Design review of a minibinder against Bacillus subtilis AlbA

The target is the radical SAM core domain of AlbA, the antilisterial bacteriocin subtilosin biosynthesis protein of Bacillus subtilis.

Target sequence: FPMPLHATFELTHRCNLKCAHCYLESSPEALGTVSIEQFKKTADMLFDNGVLTCEITGGEIFVHPNANEILDYVCKKFKKVAVLTNGTLMRKESLELLKTYKQKIIVGISLDSVNSEVHDSFRGRKGSFAQTCKTIKLLSDHGIFVRVAMSVFEKNMWEIHDMAQKVRDLGAKAFSYNWVDDFGRGRDIVHPTKDAEQHRKFMEYEQHVIDEFKD

Starting binder, 93 residues: MKLYLLEVVFKLIRKGKLPRPFIVVNMYSDGSVRFSLILFNPNGRPIGIIDIEKRKGEKVKVKIRKYRGSEKVKEYVKEIAEELKKELKKVVE

Computed backbone of the complex, before any changes:
């Protein structure tokens, strides 16, 4: 009934990608990187006031110079940890840390299309689809709970069924999707639901997909 | 330091004047911080986002970034933002 206390840490606005929908407007050129000292003090304050679960994100967490130390700190402190990533940078040290804490970690990985060109264009980097799929499979093969998150927009809205199959085949344990928000860079994307007939057709399609994958 | 911002947030949560939010923490190397409170209705749907920001050399700002829902929901989110502003004014010197 009441919502649990949860905190999301956005560690940097820097990202190795330039996503069309990024609400932080993250990019390789963006500024803003949290210091490890400030992070730890803030994490302690949140935990001491009853926050039990946290989420680590940013532009892209793995471009943060202290990403592994931060991840280790929150995994020791919080009861459940979600790590959000675009899945294009997976270093060996990070993988070992995720394996160490796999009983309390969920890795959320963004994949937006079964079509590499659609995904890469939306994320602003050629080759990101292949890298991300490889990471999903790699983590899943090691027993790490992977949740794939799809950003839905007009070009990919009919792919939800195919995406659900793709992510299951890669070994992911969960799949979610959300319409692109109008925050940040996403405000430049045409929202597909302003046509009432298209909206009705999509709702019928969505229900069919839900019925097929409700297990 | 900037942790007094969170103390106010938790105070209002304990008093029942702020629904339990998701707290998004942005910290910058120059010491600036932004805490974004994502507010939900009882069904778990987001209804608004309130930013509490302290930039280096500036006063604390409380800003509603987004509303979702009816006009009554918008008024509720505005009421929460005003309560935050009021409480933060008492502790900021």
């Amino acid at each position: 009934f009441p919502m649990p206390l949860h905190a999301t840490f956005e560690l940097t606005h820097r990202c190795n990608l330039k996503c069309a929908h990024c609400y932080l407007e993250s990019s390789p050129e963006a500024l803003g990187t949290v210091s490890i000292e400030q992070f730890k003090k803030t994490a302690d304050m949140l935990f001491d006031n009853g926050v039990l679960t946290c989420e680590i994100t940013g532009g892209e967490i793995f471009v943060h110079p202290n990403a592994n130390e931060i991840l280790d700190y929150v995994c020791k402190k919080f009861k459940k940890v979600a790590v959000l990533t675009n899945g294009t940078l997976m270093r060996k040290e990070s993988l070992e840390l995720l394996k160490t804490y796999k009983q309390k970690i969920i890795v959320g990985i963004s994949l937006d299309s079964v079509n590499s060109e659609v995904h890469d264009s939306f994320r602003g980097r050629k080759g990101s689809f292949a890298q991300t799929c490889k990471t999903i499979k790699l983590l899943s093969d090691h027993g790490i709970f992977v949740r794939v998150a799809m950003s839905v927009f007009e070009k990919n809205m009919w792919e939800i069924h195919d995406m659900a199959q793709k992510v299951r085949d890669l070994g992911a344990k969960a799949f979610s999707y959300n319409w692109v928000d109008d925050f940040g860079r996403g405000r430049d994307i045409v929202h597909p639901t302003k046509d009432a007939e298209q909206h009705r057709k999509f709702m019928e399609y969505e229900q069919h997909v839900i019925d097929e994958f409700k297990d | 330091m900037k942790l007094y911002l969170l103390e106010v947030v938790f105070k209002l949560i304990r008093k029942g004047k702020l629904p339990r939010p998701f707290i998004v923490v942005n910290m910058y190397s120059d010491g600036s911080v932004r805490f974004s409170l994502i507010l939900f209705n009882p069904n778990g749907r987001p209804i608004g986002i309130i930013d509490i920001e302290k930039r280096k050399g500036e006063k604390v700002k409380v800003k509603i970034r987004k509303y979702r829902g009816s006009e009554k929901v918008k008024e509720y989110v505005k009421e929460i933002a005003e309560e935050l502003k009021k409480e933060l004014k008492k502790v900021v010197e």

Every structure and binding outcome here comes from computation, and none from measurement.

1. In the Arg20Ile + Tyr28Ser variant, predicted binding is about as strong as in the starting design. In a binder loop, Arg20 hydrogen-bonds to the backbone of target Met3 and rests against Leu5. Isoleucine cannot make that bond, but offers a nonpolar surface to target Pro2 and Leu5. On the binder's first strand, Tyr28 gives up its hydrogen bond to target His13 and its packing against His13 and Gly32, leaving a serine that only grazes target Gln38. New contacts, such as binder Ile23 with target Ala7, may offset these losses. The starting sequence remains the working design.

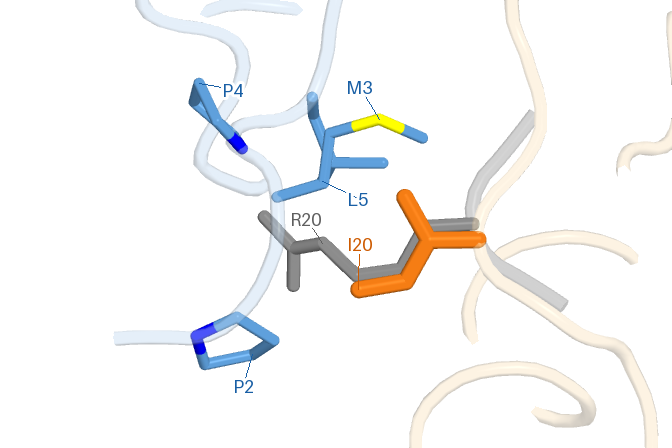
Arg20Ile is shown beside target Pro2, Met3, Pro4 and Leu5, with the old side chain gray, the new one orange and the target's residues blue. In every panel, a dashed line is a polar contact in that particular model; some don't hold up in repeat predictions, and the text doesn't count them.

2. As far as binding the target goes, Phe10Asn + Ile23Leu is predicted to be severely detrimental. In the working design, Phe10 on the first helix lies against target Leu5, Leu46 and Asn49, while binder Ile23 pairs its backbone with target His6 and Thr8. The variant cannot be placed reliably on the target, so its contacts are unknown. A small polar amide is plausibly a poor substitute for an aromatic ring beside two leucines, but the strand mutation may also contribute. Neither is kept.

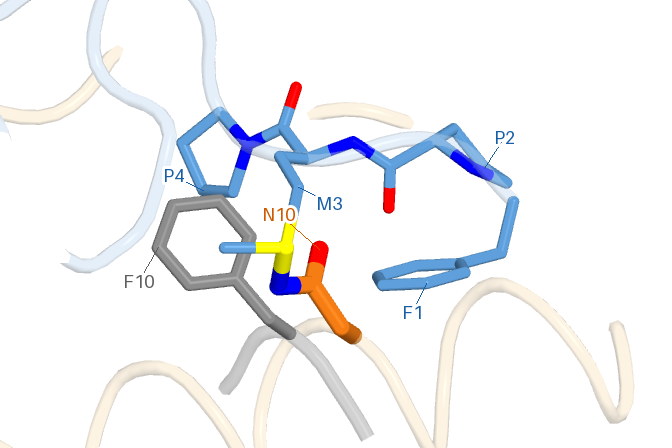
Phe10Asn is shown with target Phe1, Pro2, Met3 and Pro4, with the old binder superimposed on the new pose.

3. Modelled binding by the Phe10Arg + Ile23Leu variant trails that of the working design. Again no trustworthy pose shows what becomes of the Phe10 packing or the strand pairing. The loss is smaller than in variant 2, which differs only at binder position 10, so arginine's long aliphatic stem may replace part of the ring better than asparagine does. The shared Ile23Leu could account for some of both losses. The working design is unchanged.

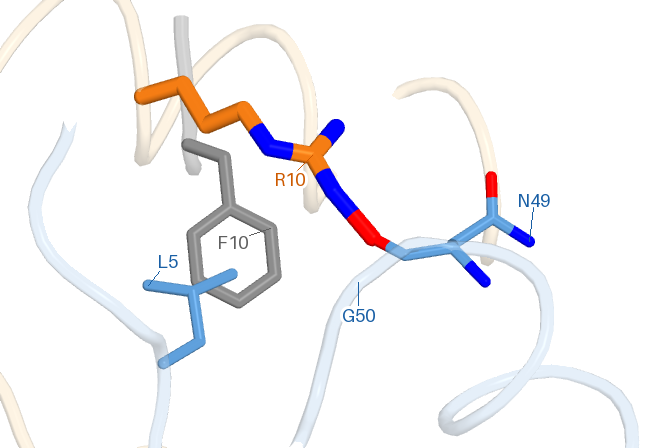
Phe10Arg is shown with target Leu5, Asn49 and Gly50, with the old binder superimposed on the new pose.

4. Arg20Ser + Tyr28Leu helps computed binding. Binder Ser20 stays against target Leu5 but loses arginine's hydrogen bond to the Met3 backbone. Binder Leu28 loses tyrosine's contacts with target His13 and Gly32 and only brushes Gln38. These contacts do not explain the gain, and neither mutation can be credited alone. Both enter the working design.

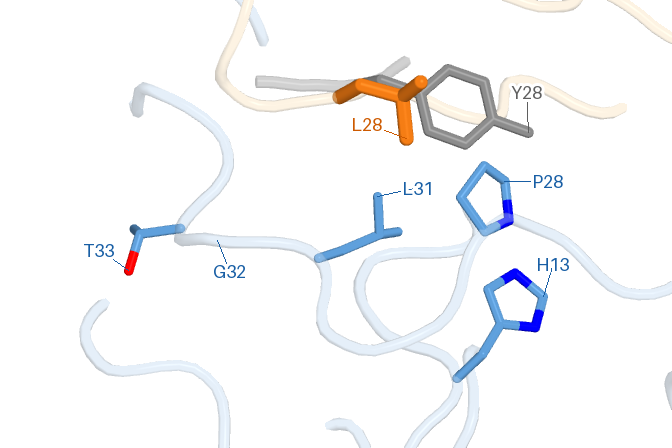
Tyr28Leu is shown with target His13, Pro28, Leu31, Gly32 and Thr33.

5. Leu6Ile + Phe22Val appears detrimental to predicted binding. On the binder helix, Leu6 reaches target Met45 and Leu46, whereas isoleucine reaches only Leu46. On the first strand, Phe22 covers target Met3 and His6, whereas valine retains only His6. The binder shifts, gaining a hydrogen bond from its Lys2 to target Gln38 while its Leu3 and Met27 leave target Thr42. Both new side chains branch close to the backbone and may lack the reach to span two partners. Both are discarded.

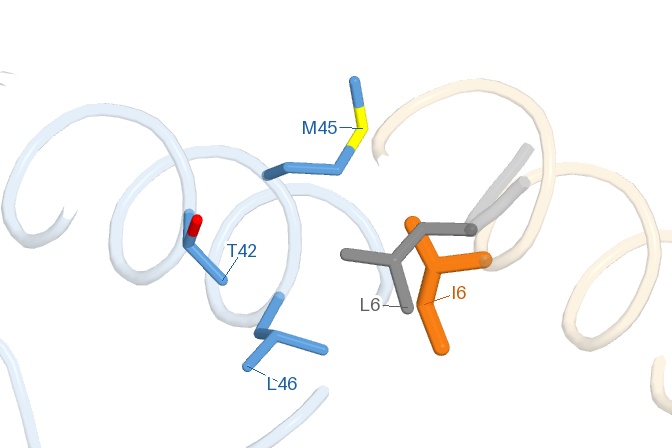
Leu6Ile is shown with target Thr42, Met45 and Leu46.

6. The Ser29Pro + Gly31Asp + Gly44Arg variant is expected to bind more strongly than the working design. Just past the binder's first strand, Ser29 only skims target Gly32 and Thr33, while proline settles against Gly32 and may also stiffen the turn. Binder position 31 remains at the fringe of target Gln38. In another loop, Gly44 hardly reaches target Met3, and arginine supplies a long side chain that lies against it. Closer packing at these two loops may outweigh the loss of binder Met27's contact with target Thr42. All three mutations are carried forward.

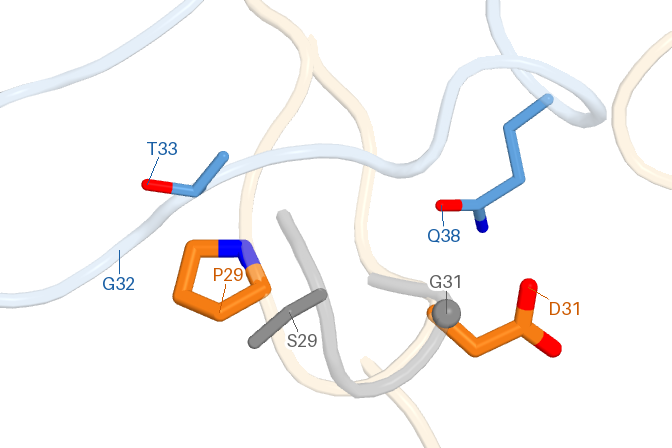
Ser29Pro and Gly31Asp are shown with target Gly32, Thr33 and Gln38.

7. In the Ser20Leu + Val24Tyr variant, the modelled association with the target is weaker than in the working design. Binder Leu20 contacts target Pro4, replacing serine's faint contacts with Pro2, Met3 and Leu5. Binder Tyr24 lies on target Thr8 and Glu10 just as valine does, so the larger ring finds no new partner. Binder Phe22 and Arg44 pick up target Phe1, but Phe22 loses target Met3, and binder Leu3 loses target Lys41 and Thr42. The extra bulk may disturb how the binder sits. The pair is dropped.

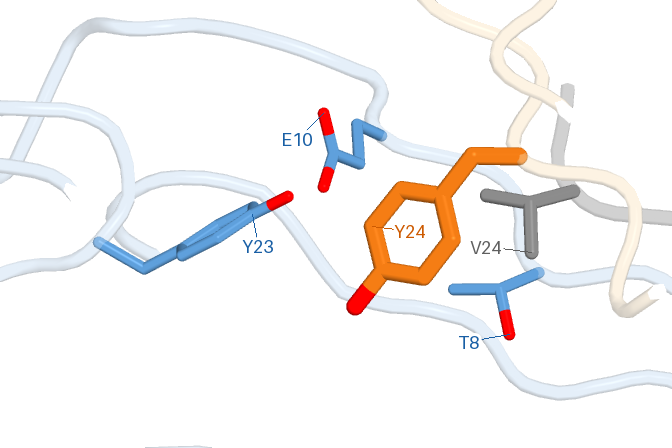
Val24Tyr is shown with target Thr8, Glu10 and Tyr23.

8. For target binding, Leu3Ala + Arg44Lys is predicted to be detrimental. Binder Leu3 spans Lys41, Thr42 and Met45 on the target helix, while the short alanine reaches only Met45. Binder Lys44 keeps the positive charge but has no stable contact in place of arginine's with target Met3. Although binder Phe10 and Ile13 now meet that methionine, binder Phe22 loses its packing and Ile23 loses its backbone bond to target His6. Trimming the flanking contacts may loosen the strand between them. Neither mutation is retained.

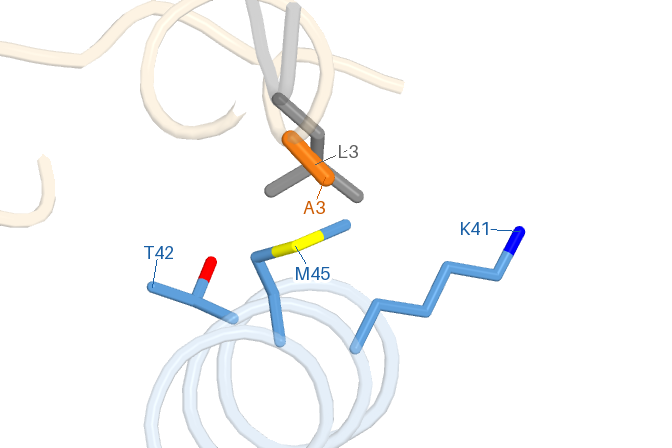
Leu3Ala is shown with target Lys41, Thr42 and Met45.

9. Computed binding by the Ser20Arg + Asn26Arg variant surpasses that of the working design. Restoring binder Arg20 turns glancing contacts with target Pro2, Met3 and Leu5 into packing and recovers the hydrogen bond to the Met3 backbone. On the first strand, position 26 trades asparagine's hydrogen bond to target Glu10 for a hydrogen bond and packing with target His13. Binder Met27 also regains target Thr42. Arginine may suit both sites because its stem can pack while its tip donates hydrogen bonds. Both mutations join the working design.

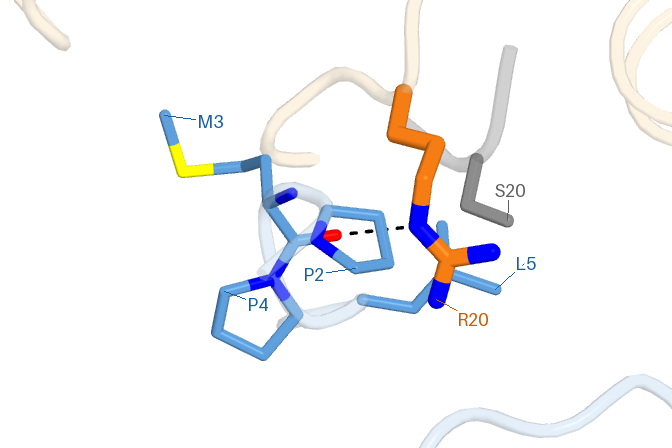
Ser20Arg is shown with target Pro2, Met3, Pro4 and Leu5.

10. Arg45Lys + Arg68Lys neither helps nor hurts predicted binding appreciably. Binder loop position 45 has no lasting target contact with either side chain. On the fourth strand, Arg68's salt bridge to target Asp182 gives way to one from Lys68 to target Asp188. Binder Lys68 and Lys66 also sit near the positive charge of target Arg185. One salt bridge may simply stand in for another on this mixed-charge surface. The working design stays as it is.

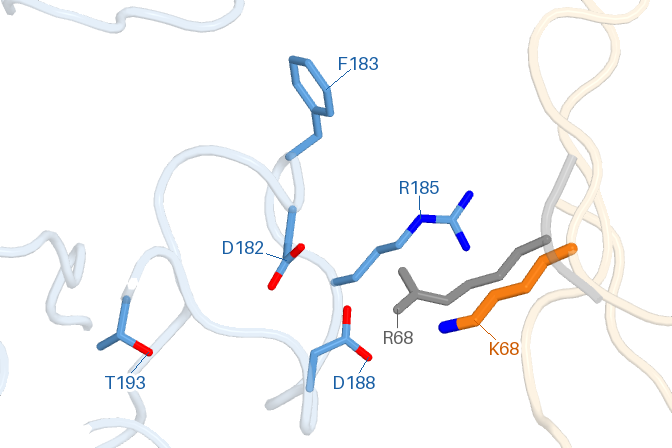
Arg68Lys is shown with target Asp182, Phe183, Arg185, Asp188 and Thr193.

11. Leu3Ser + Val25Ile + Met27Pro appears inconsequential for modelled binding. Binder Ser3 only brushes target Lys41 and Met45, giving up leucine's packing on the target helix. Binder Ile25 keeps the backbone bonds to target Thr8 and Glu10 and the contact with Phe9, but loses Thr42. Binder Pro27 keeps target Val34, exchanges methionine's contacts with Phe9, Phe39 and Thr42 for Glu10, Gly32 and Thr33, and hydrogen-bonds through its backbone to target His13. Gains along the target loop may balance losses along its helix, so the mutations need not be neutral individually. None is adopted.

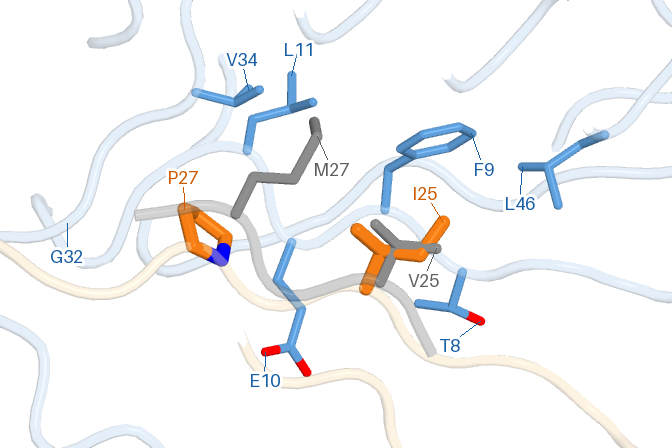
Met27Pro and Val25Ile are shown with target Thr8, Phe9, Glu10, Leu11, Gly32, Val34 and Leu46.

12. The Arg20Ile + Ile23Asn variant is expected to bind far less strongly than the working design. Beforehand, binder Arg20 bonds to the backbone of target Met3, and binder Ile23 pairs with target His6 and Thr8. Afterwards, no dependable pose emerges. Arg20Ile is tolerated in variant 1, albeit in another background, which points suspicion at Ile23Asn. Asparagine is polar and favors strands less than isoleucine, so it may undermine the pairing even though those bonds involve only backbone atoms. Both mutations are rejected.

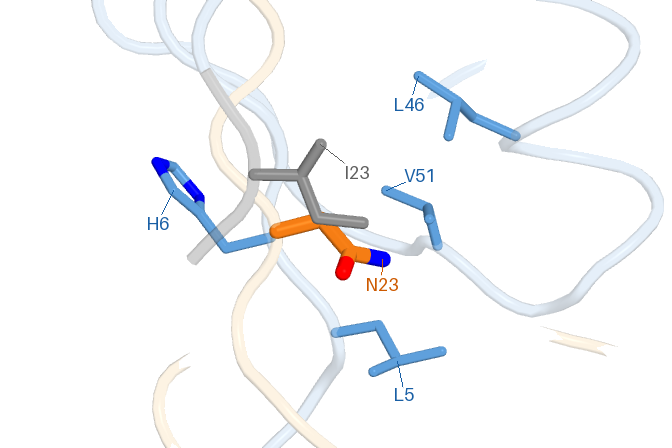
Ile23Asn is shown with target Leu5, His6, Leu46 and Val51.

13. In the Leu28Tyr + Arg45Lys + Tyr67Phe variant, the predicted hold on the target is stronger than in the working design. Binder Leu28 scarcely meets target His13, whereas the restored tyrosine rests on Thr12. Nearby, binder Arg26 gains target Thr12 and Leu24, and binder Met27 gains target Leu11 while losing Thr42. Binder Val25 loses target Phe9. Binder positions 45 and 67 make no persistent target contact before or after. A closer fit around target Thr12 is a plausible cause, though the tyrosine is not tested alone. All three mutations are kept.

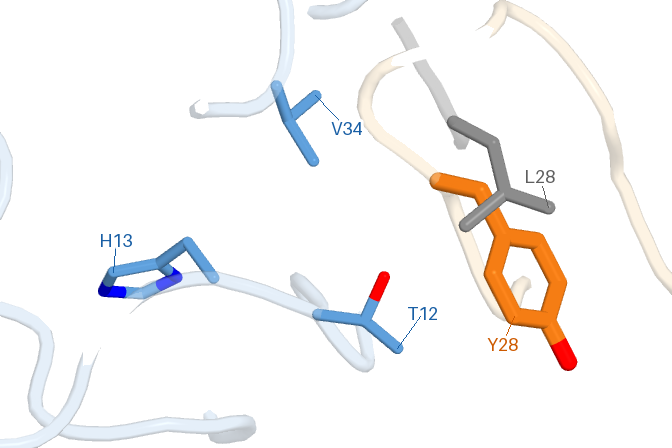
Leu28Tyr is shown with target Thr12, His13 and Val34.

14. Phe22Val + Val25Leu hurts computed binding. Where binder Phe22 covers target Met3 and His6, valine merely grazes His6 and Thr8. Binder Leu25 preserves the backbone bonds to target Thr8 and Glu10 and adds packing against Phe9 and Thr42. The pose moves, however, and binder Leu3, Leu6 and Arg26 lose target Lys41, Leu46 and Thr12, respectively. Phe22Val also accompanies a shift and a loss in variant 5, suggesting that the ring helps seat the binder. The pair is set aside.

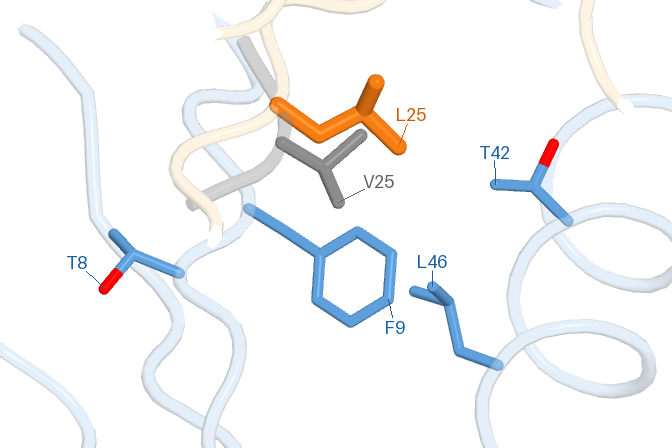
Val25Leu is shown with target Thr8, Phe9, Thr42 and Leu46.

15. Leu6Met + Arg20Val appears to make little difference to predicted binding. Binder Met6 keeps target Met45 but loses Leu46. Binder Val20 gives up the hydrogen bond to target Met3 and the contact with Leu5, lying instead along the nonpolar Pro2, Met3 and Pro4. Binder Phe22 loses its packing, while binder Phe10 gains target Pro4 and Met45, and binder Glu7 trades target Met45 for a hydrogen bond to Asn49. These exchanges may roughly cancel. The working design is retained.

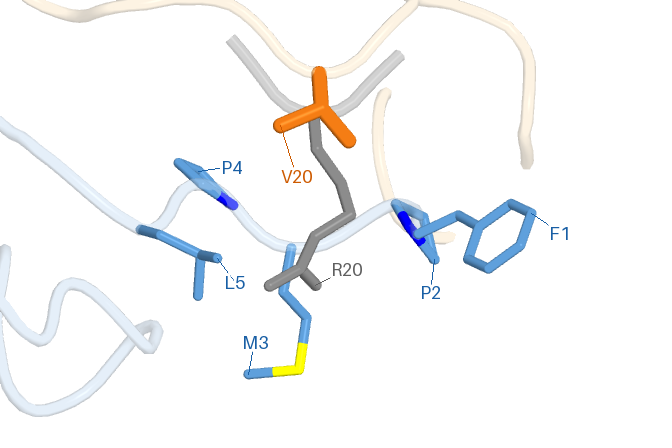
Arg20Val is shown with target Phe1, Pro2, Met3, Pro4 and Leu5.

16. The Arg26Gln + Ile49Glu variant is predicted to bind less strongly than the working design. Binder Arg26 forms a salt bridge with target Glu10 and lies against Glu10, Thr12 and Leu24. The shorter, neutral glutamine packs and hydrogen-bonds with Glu10 alone. Despite regaining target Thr42, binder Met27 loses target Leu11 and its backbone bonds to Glu10 and Thr12. The lost charge pair and shorter strand pairing may explain the result. Position 49, on the binder's third strand, has no stable target contact in either form, but a glutamate there could also unsettle the fold. Neither mutation is kept.

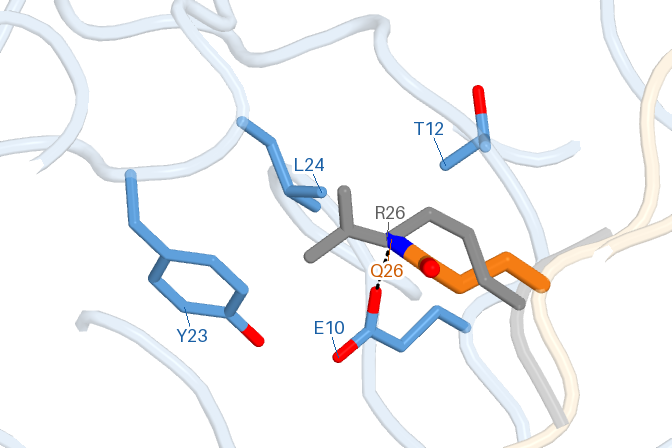
Arg26Gln is shown with target Glu10, Thr12, Tyr23 and Leu24.

The best design overall is variant 13, with a confidently modelled interface and far better predicted binding than the start. Its net mutations are Asn26Arg + Ser29Pro + Gly31Asp + Gly44Arg + Arg45Lys + Tyr67Phe, since binder positions 20 and 28 return to their original residues.

Final sequence: MKLYLLEVVFKLIRKGKLPRPFIVVRMYPDDSVRFSLILFNPNRKPIGIIDIEKRKGEKVKVKIRKFRGSEKVKEYVKEIAEELKKELKKVVE

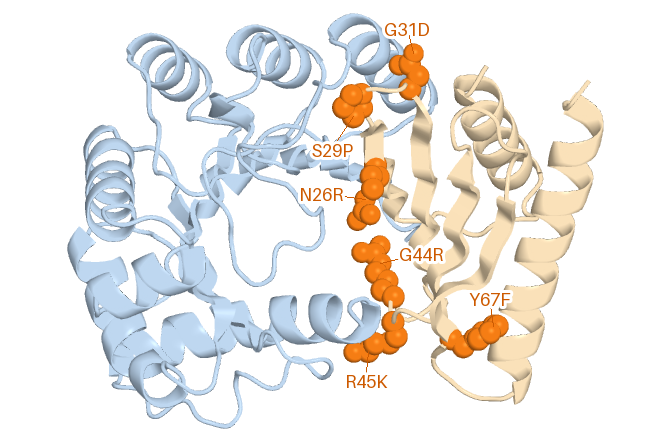
The whole final complex is shown with the target pale blue, the binder pale orange and the side chains that differ from the start as orange spheres.

The predictions favor a binder built around strand pairing, with the backbones of its Ile23, Val25 and Met27 bonded along target His6, Thr8, Glu10 and Thr12. On that binder strand they favor a large aromatic residue at 22, nonpolar beta-branched residues at 23 to 25, and a long positive side chain at 26 to meet target Glu10. Binder Met27 supplies hydrophobic packing against target Leu11, Val34 and Phe39, while binder Tyr28 and Pro29 cover target Thr12, Gly32 and Thr33.

Beside the strand, the predictions favor bulky hydrophobic residues at binder positions 3, 6 and 10, facing the target helix from Lys41 to Asn49. Binder Arg20 and Arg44 combine packing with hydrogen bonds to the backbone at the start of the target chain, although position 20 accepts several side chains.

The changes to avoid are chiefly replacing binder Phe10 with a polar residue and altering Ile23, followed by shrinking Phe22, enlarging Val24, removing the charge at 26, and shortening Leu3 and Arg44 together. Every variant combines mutations, so each preference for a single position remains an inference.